Bacterial uridine kinase is the enzyme that phosphorylates uridine to make UMP. The site in question combines a largely nonpolar patch, formed by two helices and nearby loops, with a rim of polar and charged side chains. The binder is a 94-residue helical minibinder. All structures and binding effects here are computed rather than measured, so they may not hold in the lab.

The target sequence: MSTGHMSTEQNSGDVHLDLTLPPGEPLAGPWRPLSITDLAAQLLAPALEAQATRCVLAVDGRGGAGTSTLAARIAAAVPAAVLIATDDLAWNEPMFGWSDLALEHVLAPYRAGEDVSFRPPAWERHGRDGVIEVARTTPLLVLEGTGAAQRALVEHLDAVVWVQSDGPTAERLGLARDVAAGTNGDEAAATAFWHEWMAHENPFLDADRPWERADLVVAGTRDLSPEEEAEPDERVLVAQPPARERT

The starting binder: MEELRRVIREMLDAARELHEKNPKAYEKVHAQLSKYKNPAAKEIVALIDAYARGEIEKEEAVEKIIEIVKATGHEKHLLLFFRNIVELLKKELQ

Modelled complex:
């Protein structure tokens, strides 16, 4: 029952990743390449078997994991999908306490087949124009960001992806992006903001453990080998989650 | 592909029936469907409308929609899309 007794298919497709993870988050694997189109199809398959007419997909991961990029790629592969970032909800509430807002104004009405048109209160306070809009004609709603698959939301989700990333690489690249964009000031200010965010995100994730609810795990931000960098691949590395317990 | 064809036929039938029984409700659903930005979705909506108005035959609409599905490679994803439309049309028929 060791890997030595597995079929030769394991050797032909399996990829091993060395990801540095916080204590308590198990490394997923074995990893196999999968196209975005096939990933989306696999995620939707149980809902389609249940005759669903609308689905909510959560794409969850640690800060810097690449949840927004993956979610955008999935949404682009599904005609008429709508993408909502948790960041658009988090600015309105305590950092990870926004689930009631999401449930009442977005997920519940969407699942009921109603049109969603919601202007978060913080958008009004900060002068941001527009609304979060999800027409009842929307077959797939993608919620992406840290906490998208939190316990408070899971009963309203049809599929869950956990994006598993290399912690040091995600921090390094995330800070570089923030500094380049000027979003949080210079390098020192961006670093301080990152650590302040992690001081709230880490305890939240340690307690909520969204990866335990994942249907699939996707490899996110990490150091790429020279071969991976030299030969771009539109596919992603995907792993099965650990066995799930309902209790 | 067999399930996909079945759902497409169900969608087309519901669209024609709604157009015949309640044209005002049909026009409201069609207006909502016309807001899709995706090119394949726009083309599919146009085919549904053409069939609902009697401008093309059912099997012609089915095959043209199937060709769009094949060209996009989105078979599973479009199944969800078609089921959503079926539900919306059937709710208006009730």
């Amino acid at each position: 029952m060791s890997t030595g007794h597995m079929s030769t298919e394991q050797n032909s497709g399996d990829v091993h990743l060395d990801l540095t993870l916080p204590p308590g988050e198990p490394l997923a694997g074995p990893w196999r390449p999968l196209s975005i189109t096939d990933l989306a199809a696999q995620l939707l398959a149980p809902a389609l078997e249940a005759q669903a007419t609308r689905c909510v997909l959560a794409v969850d991961g640690r800060g810097g994991a690449g949840t927004s990029t993956l979610a955008a790629r999935i949404a682009a592969a599904v005609p008429a999908a709508v993408l909502i970032a948790t960041d658009d909800l988090a600015w309105n509430e305590p950092m990870f306490g926004w689930s009631d807002l999401a449930l009442e104004h977005v997920l519940a009405p969407y699942r009921a087949g109603e049109d969603v048109s919601f202007r978060p209160p913080a958008w009004e306070r900060h002068g941001r124009d527009g609304v979060i809009e999800v027409a009842r004609t929307t077959p797939l709603l993608v919620l992406e960001g840290t906490g998208a698959a939190q316990r408070a939301l899971v009963e309203h989700l049809d599929a869950v992806v956990w994006v598993q990333s290399d912690g040091p690489t995600a921090e390094r690249l995330g800070l570089a992006r923030d500094v380049a964009a000027g979003t949080n000031g210079d390098e020192a200010a961006a670093t301080a903001f990152w650590h302040e965010w992690m001081a709230h995100e880490n305890p939240f994730l340690d307690a909520d453990r969204p990866w335990e609810r994942a249907d699939l795990v996707v490899a996110g931000t990490r150091d790429l080998s020279p071969e991976e960098e030299a030969e771009p691949d539109e596919r992603v590395l995907v792993a099965q989650p650990p066995a799930r317990e309902r209790t | 592909m067999e399930e996909l064809r079945r759902v497409i036929r169900e969608m087309l039938d519901a669209a024609r029936e709604l157009h015949e029984k309640n044209p005002k409700a049909y026009e409201k659903v069609h207006a909502q469907l016309s807001k899709y930005k995706n090119p394949a979705a726009k083309e599919i909506v146009a085919l549904i409308d053409a069939y609902a108005r009697g401008e093309i035959e059912k099997e012609e609409a089915v095959e043209k929609i199937i060709e769009i599905v094949k060209a996009t490679g989105h078979e599973k994803h479009l199944l969800l899309f078609f089921r959503n439309i079926v539900e919306l049309l059937k709710k208006e028929l009730q």

In the starting model, the binder's fifth helix makes most of the contacts. It runs from the patch around target L44, L48, P79 and P139 toward the target arginines R54 and R136, with the binder's second helix and two loops alongside. Each mutant is built on the running best, which is initially this design.

In this model, L78I/N84W appears to leave the binder far worse at binding the target. Both positions are on the fifth helix, where L78 rests against target P79 and N84 hydrogen bonds to the backbone of target T53. The mutant cannot be placed reliably on the target. Tryptophan may be too large for the asparagine's spot, but the two mutations' effects cannot be separated.

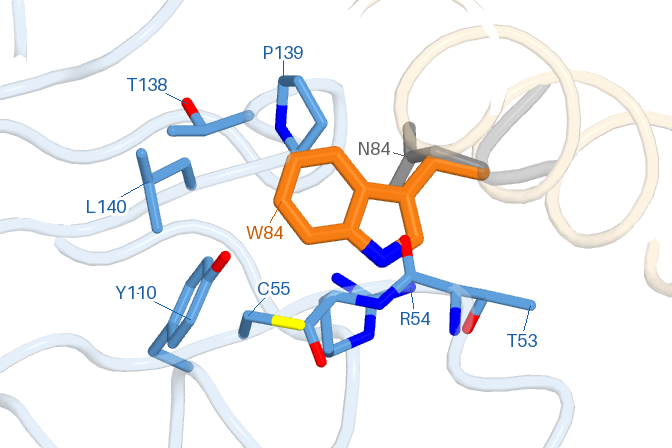
N84W is overlaid on the earlier design's pose near target T53, R54 and P139, with the old side chain in gray, the new one in orange and target residues in blue. Dashes in these pictures mark polar contacts in a single prediction; a bond that most other predictions lack is treated as absent in the text.

Against the target, the F81S mutant is predicted to perform far worse than the running best. On the fifth helix, F81 lies against target A80 and P139, whereas serine reaches only P139. Binder H77 also loses a hydrogen bond to the backbone of target T37. A small polar group probably leaves bare the nonpolar surface that the ring covered.

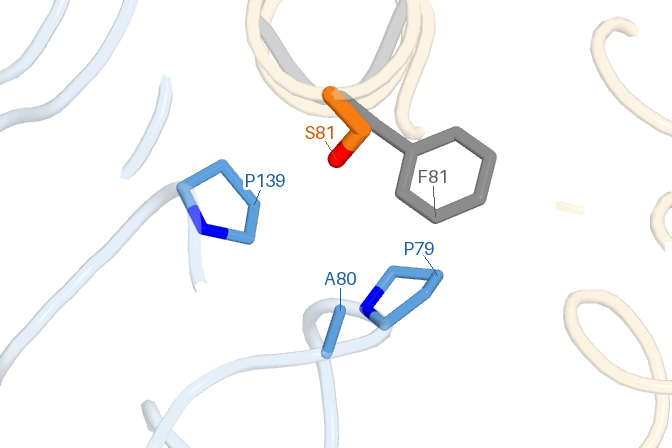
F81S is shown with target P79, A80 and P139.

When N84Y is modeled, the complex with the target is strongly destabilized. No dependable binding arrangement emerges, and here a single mutation is responsible. Asparagine tucks against target T137 and P139 while bonding to the target backbone, a fit that a bulky tyrosine likely cannot reproduce.

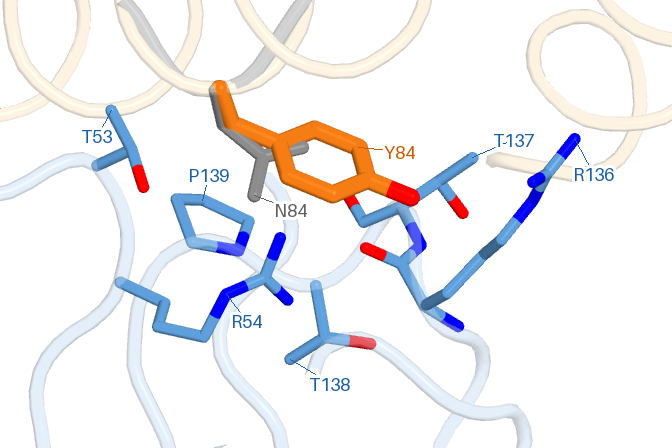
N84Y is overlaid on the earlier design's pose near target T53, T137 and P139.

If L33W is introduced into the binder, binding to the target is expected to stay about the same. This second-helix position touches target T137 with either side chain. The larger ring seems to fit without finding a new partner, so leucine stays.

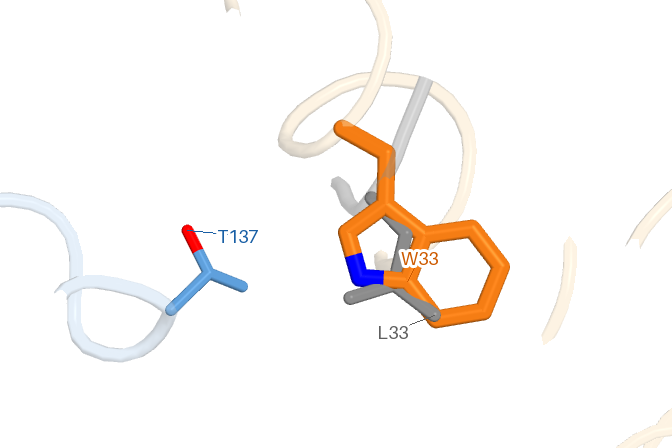
L33W is shown beside target T137.

Binding is computed for L78R/L80F, which hurts it badly. The two fifth-helix leucines cover mostly nonpolar surface, L78 at target P79 and L80 among target L44, L48, T53, C55 and P139. The mutant has no trustworthy placement. The cause could be a charge beside the proline, extra bulk at binder position 80, or both.

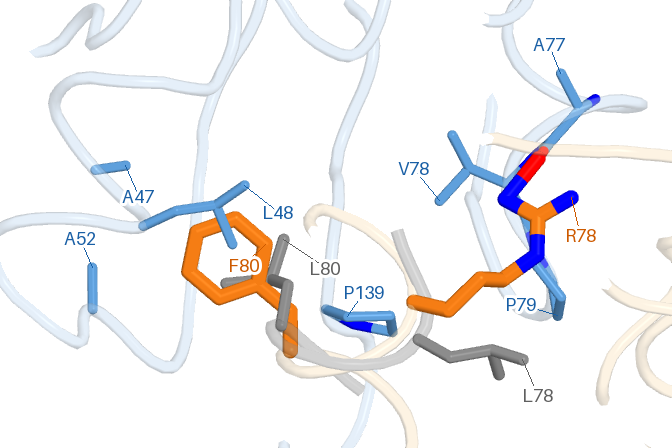
L78R and L80F are shown with target L48, A52, P79 and P139.

Mutant Y36F/L78F/F81I, modeled against the target, shows a large loss in affinity. In the running best, binder loop residue Y36 hydrogen bonds to the backbone of target T137, while binder L78 and F81 cover target P79, A80 and P139. The mutations remove a hydroxyl and reshape two nonpolar contacts, but the resulting complex is too uncertain to show which change matters.

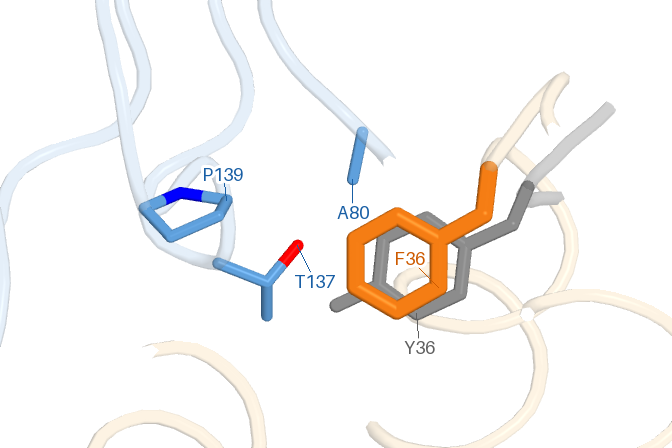
Y36F is shown with target A80, T137 and P139.

In this model, L80K appears to make the binder much worse at binding the target. Lysine still touches target L48 and finds a hydrogen bond to the backbone of target A52, but it gives up leucine's other contacts. The binder shifts, and its Q32 and Y36 lose their hydrogen bonds to target R136 and T137. The likely problem is the cost of burying a charge in a greasy hollow.

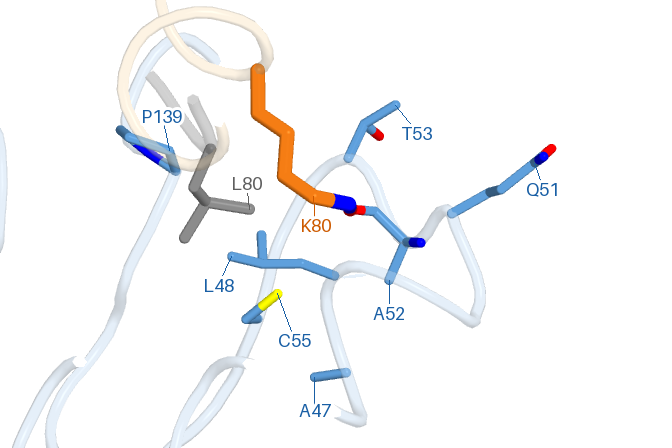
L80K is shown among target L48, A52, T53, C55 and P139.

Against the target, the L33K mutant is predicted to fall far short of the running best. Leucine leans on target T137, while lysine forms no lasting contact. Since tryptophan is tolerated here, the position seems to need a hydrophobic side chain, though one lost contact does not fully explain so large a drop.

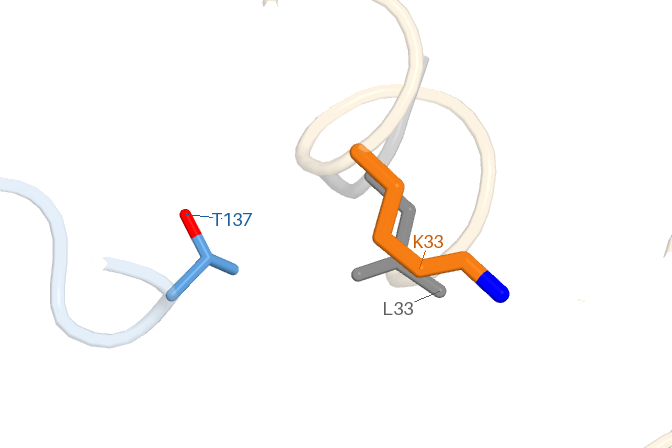
L33K is shown beside target T137.

When H77I/L78M/L88D is modeled, the complex with the target is stabilized, and this mutant becomes the running best. All three positions are on the fifth helix. I77 gives up histidine's hydrogen bonds to the target backbone and sits against target A40, A41 and V78, while M78 keeps the contact with target P79. D88 retains leucine's neighbors and adds a salt bridge to target R136. Elsewhere, binder N84 gains a hydrogen bond to that arginine's backbone. A nonpolar residue on the patch and an acid at the rim both make chemical sense, but no one mutation can take the credit.

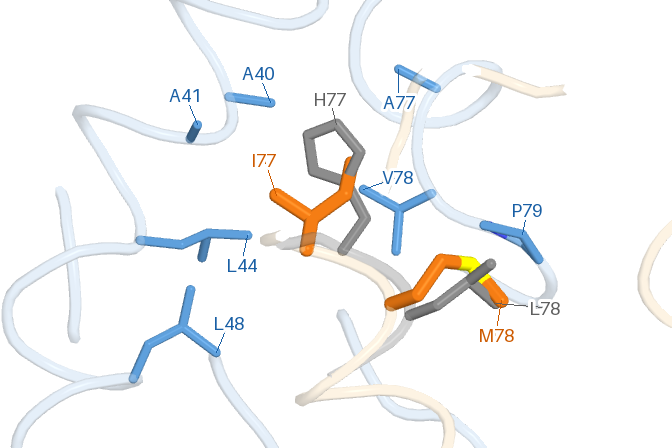
H77I and L78M are shown with target A40, A41, V78 and P79.

If Q32F/Y36I is introduced into the binder, binding to the target is expected to weaken. Position 32, on the second helix, only grazes the target near D115 and A135 with either residue. I36 still touches target A80 but cannot make tyrosine's hydrogen bond to the backbone of target T137. That loss is a plausible cause, although Q32F may contribute.

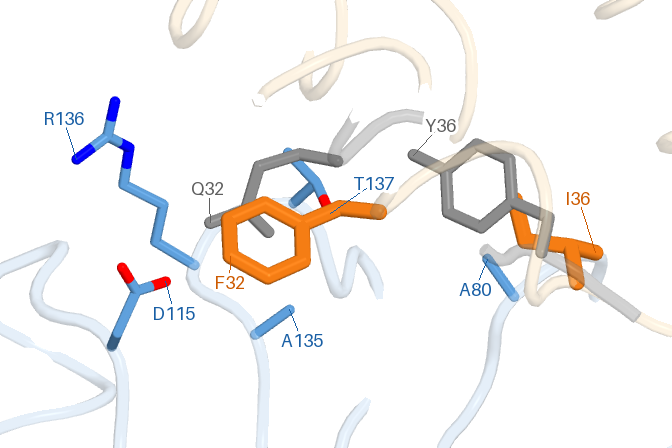
Q32F and Y36I are shown with target A80, D115, A135 and T137.

Binding is computed for A41V/K91R, which helps it, so both mutations are carried forward. On the binder's third helix, A41 hardly reaches target P79, whereas the larger valine settles against target P79 and A80. On the fifth helix, K91 sits near the like charge of target R54, and R91 instead lies against target R136, also positive. Binder Y36 trades its bond to the target T137 backbone for bonds to that residue's side chain and to target T138, while binder I77 leaves target A40 and A41. Fuller packing may explain the gain, but neither mutation is tested alone.

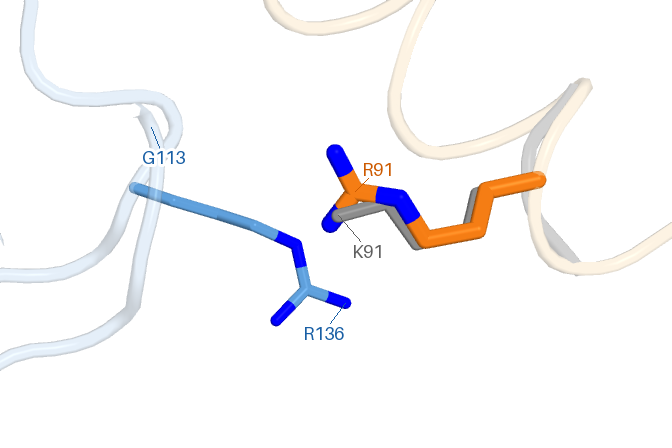
K91R is shown near target G113 and R136, with the old binder overlaid on the new pose.

Mutant N84F, modeled against the target, shows a steep loss in affinity. In the running best, N84 hydrogen bonds to the backbone of target T53 and T137. A phenyl ring can make neither bond, and the mutant finds no convincing position on the target. As with tyrosine, an aromatic side chain seems a poor match for this snug polar spot.

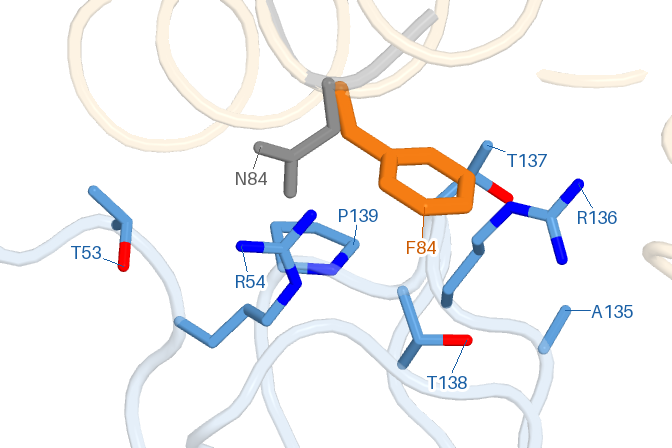
N84F is overlaid on the earlier design's pose near target T53, R136, T137 and P139.

In this model, H74F appears to leave the binder better at binding the target, and it joins the running best. From the loop before the fifth helix, histidine touches target T37, V78 and P79. Phenylalanine keeps these and adds target A40 and A77, while binder L80 picks up target A52. The less polar ring probably suits this alanine-rich surface.

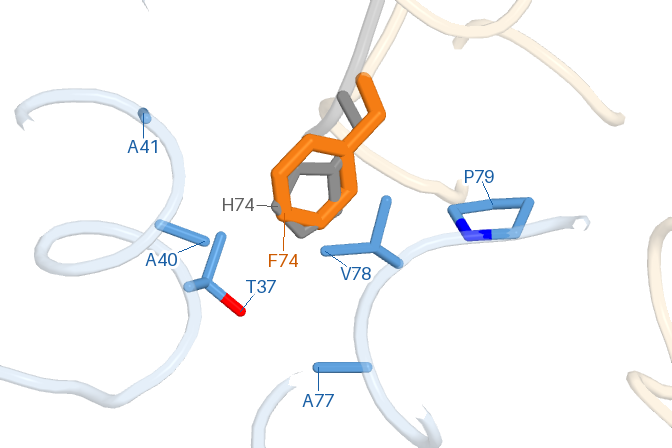
H74F is shown with target T37, A40, A77, V78 and P79.

Against the target, the L80F mutant is predicted to perform on par with the running best, so leucine stays. Phenylalanine keeps the contacts with target L48, A52 and T53 and adds target Q51, with no evident benefit. This tolerance casts suspicion on L78R in the earlier L78R/L80F mutant, although that pair was made in a different background.

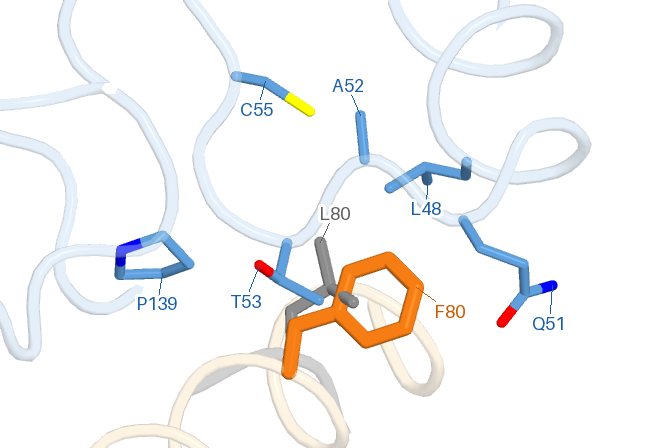
L80F is shown with target L48, Q51, A52 and T53.

The best design overall carries A41V/H74F/H77I/L78M/L88D/K91R. It is predicted to bind far better than the starting binder, and its interface is modeled with confidence.

Its sequence: MEELRRVIREMLDAARELHEKNPKAYEKVHAQLSKYKNPAVKEIVALIDAYARGEIEKEEAVEKIIEIVKATGFEKIMLLFFRNIVEDLKRELQ

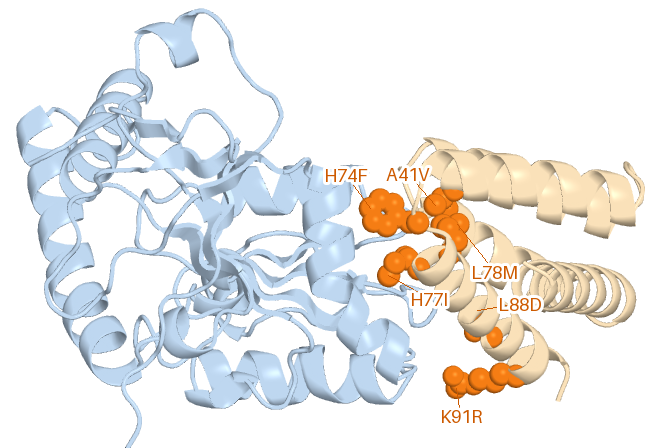
The whole final complex is shown with the target in pale blue, the binder in pale orange and the side chains that differ from the start as orange spheres.

The predictions favor a binder that covers the target's nonpolar patch with hydrophobic side chains. On the binder, that means phenylalanine at 74 and 81, flanking target P79 and A80, leucine or phenylalanine at 80 against target L48, and leucine or tryptophan at 33 against target T137. Binder V41, I77 and M78 fit the same pattern, though their support comes only from combined mutations.

At the rim, the predictions favor well-placed polar groups: a compact asparagine at binder position 84 to bond with the target backbone, and probably a tyrosine at 36 to reach target T137 and T138. Acids complement the arginines there, with binder E87 facing target R54 and binder D88 and E92 facing target R136. The changes the models argue against most clearly are an aromatic ring at binder position 84, lysine at 33 or 80, and shrinking F81 to serine.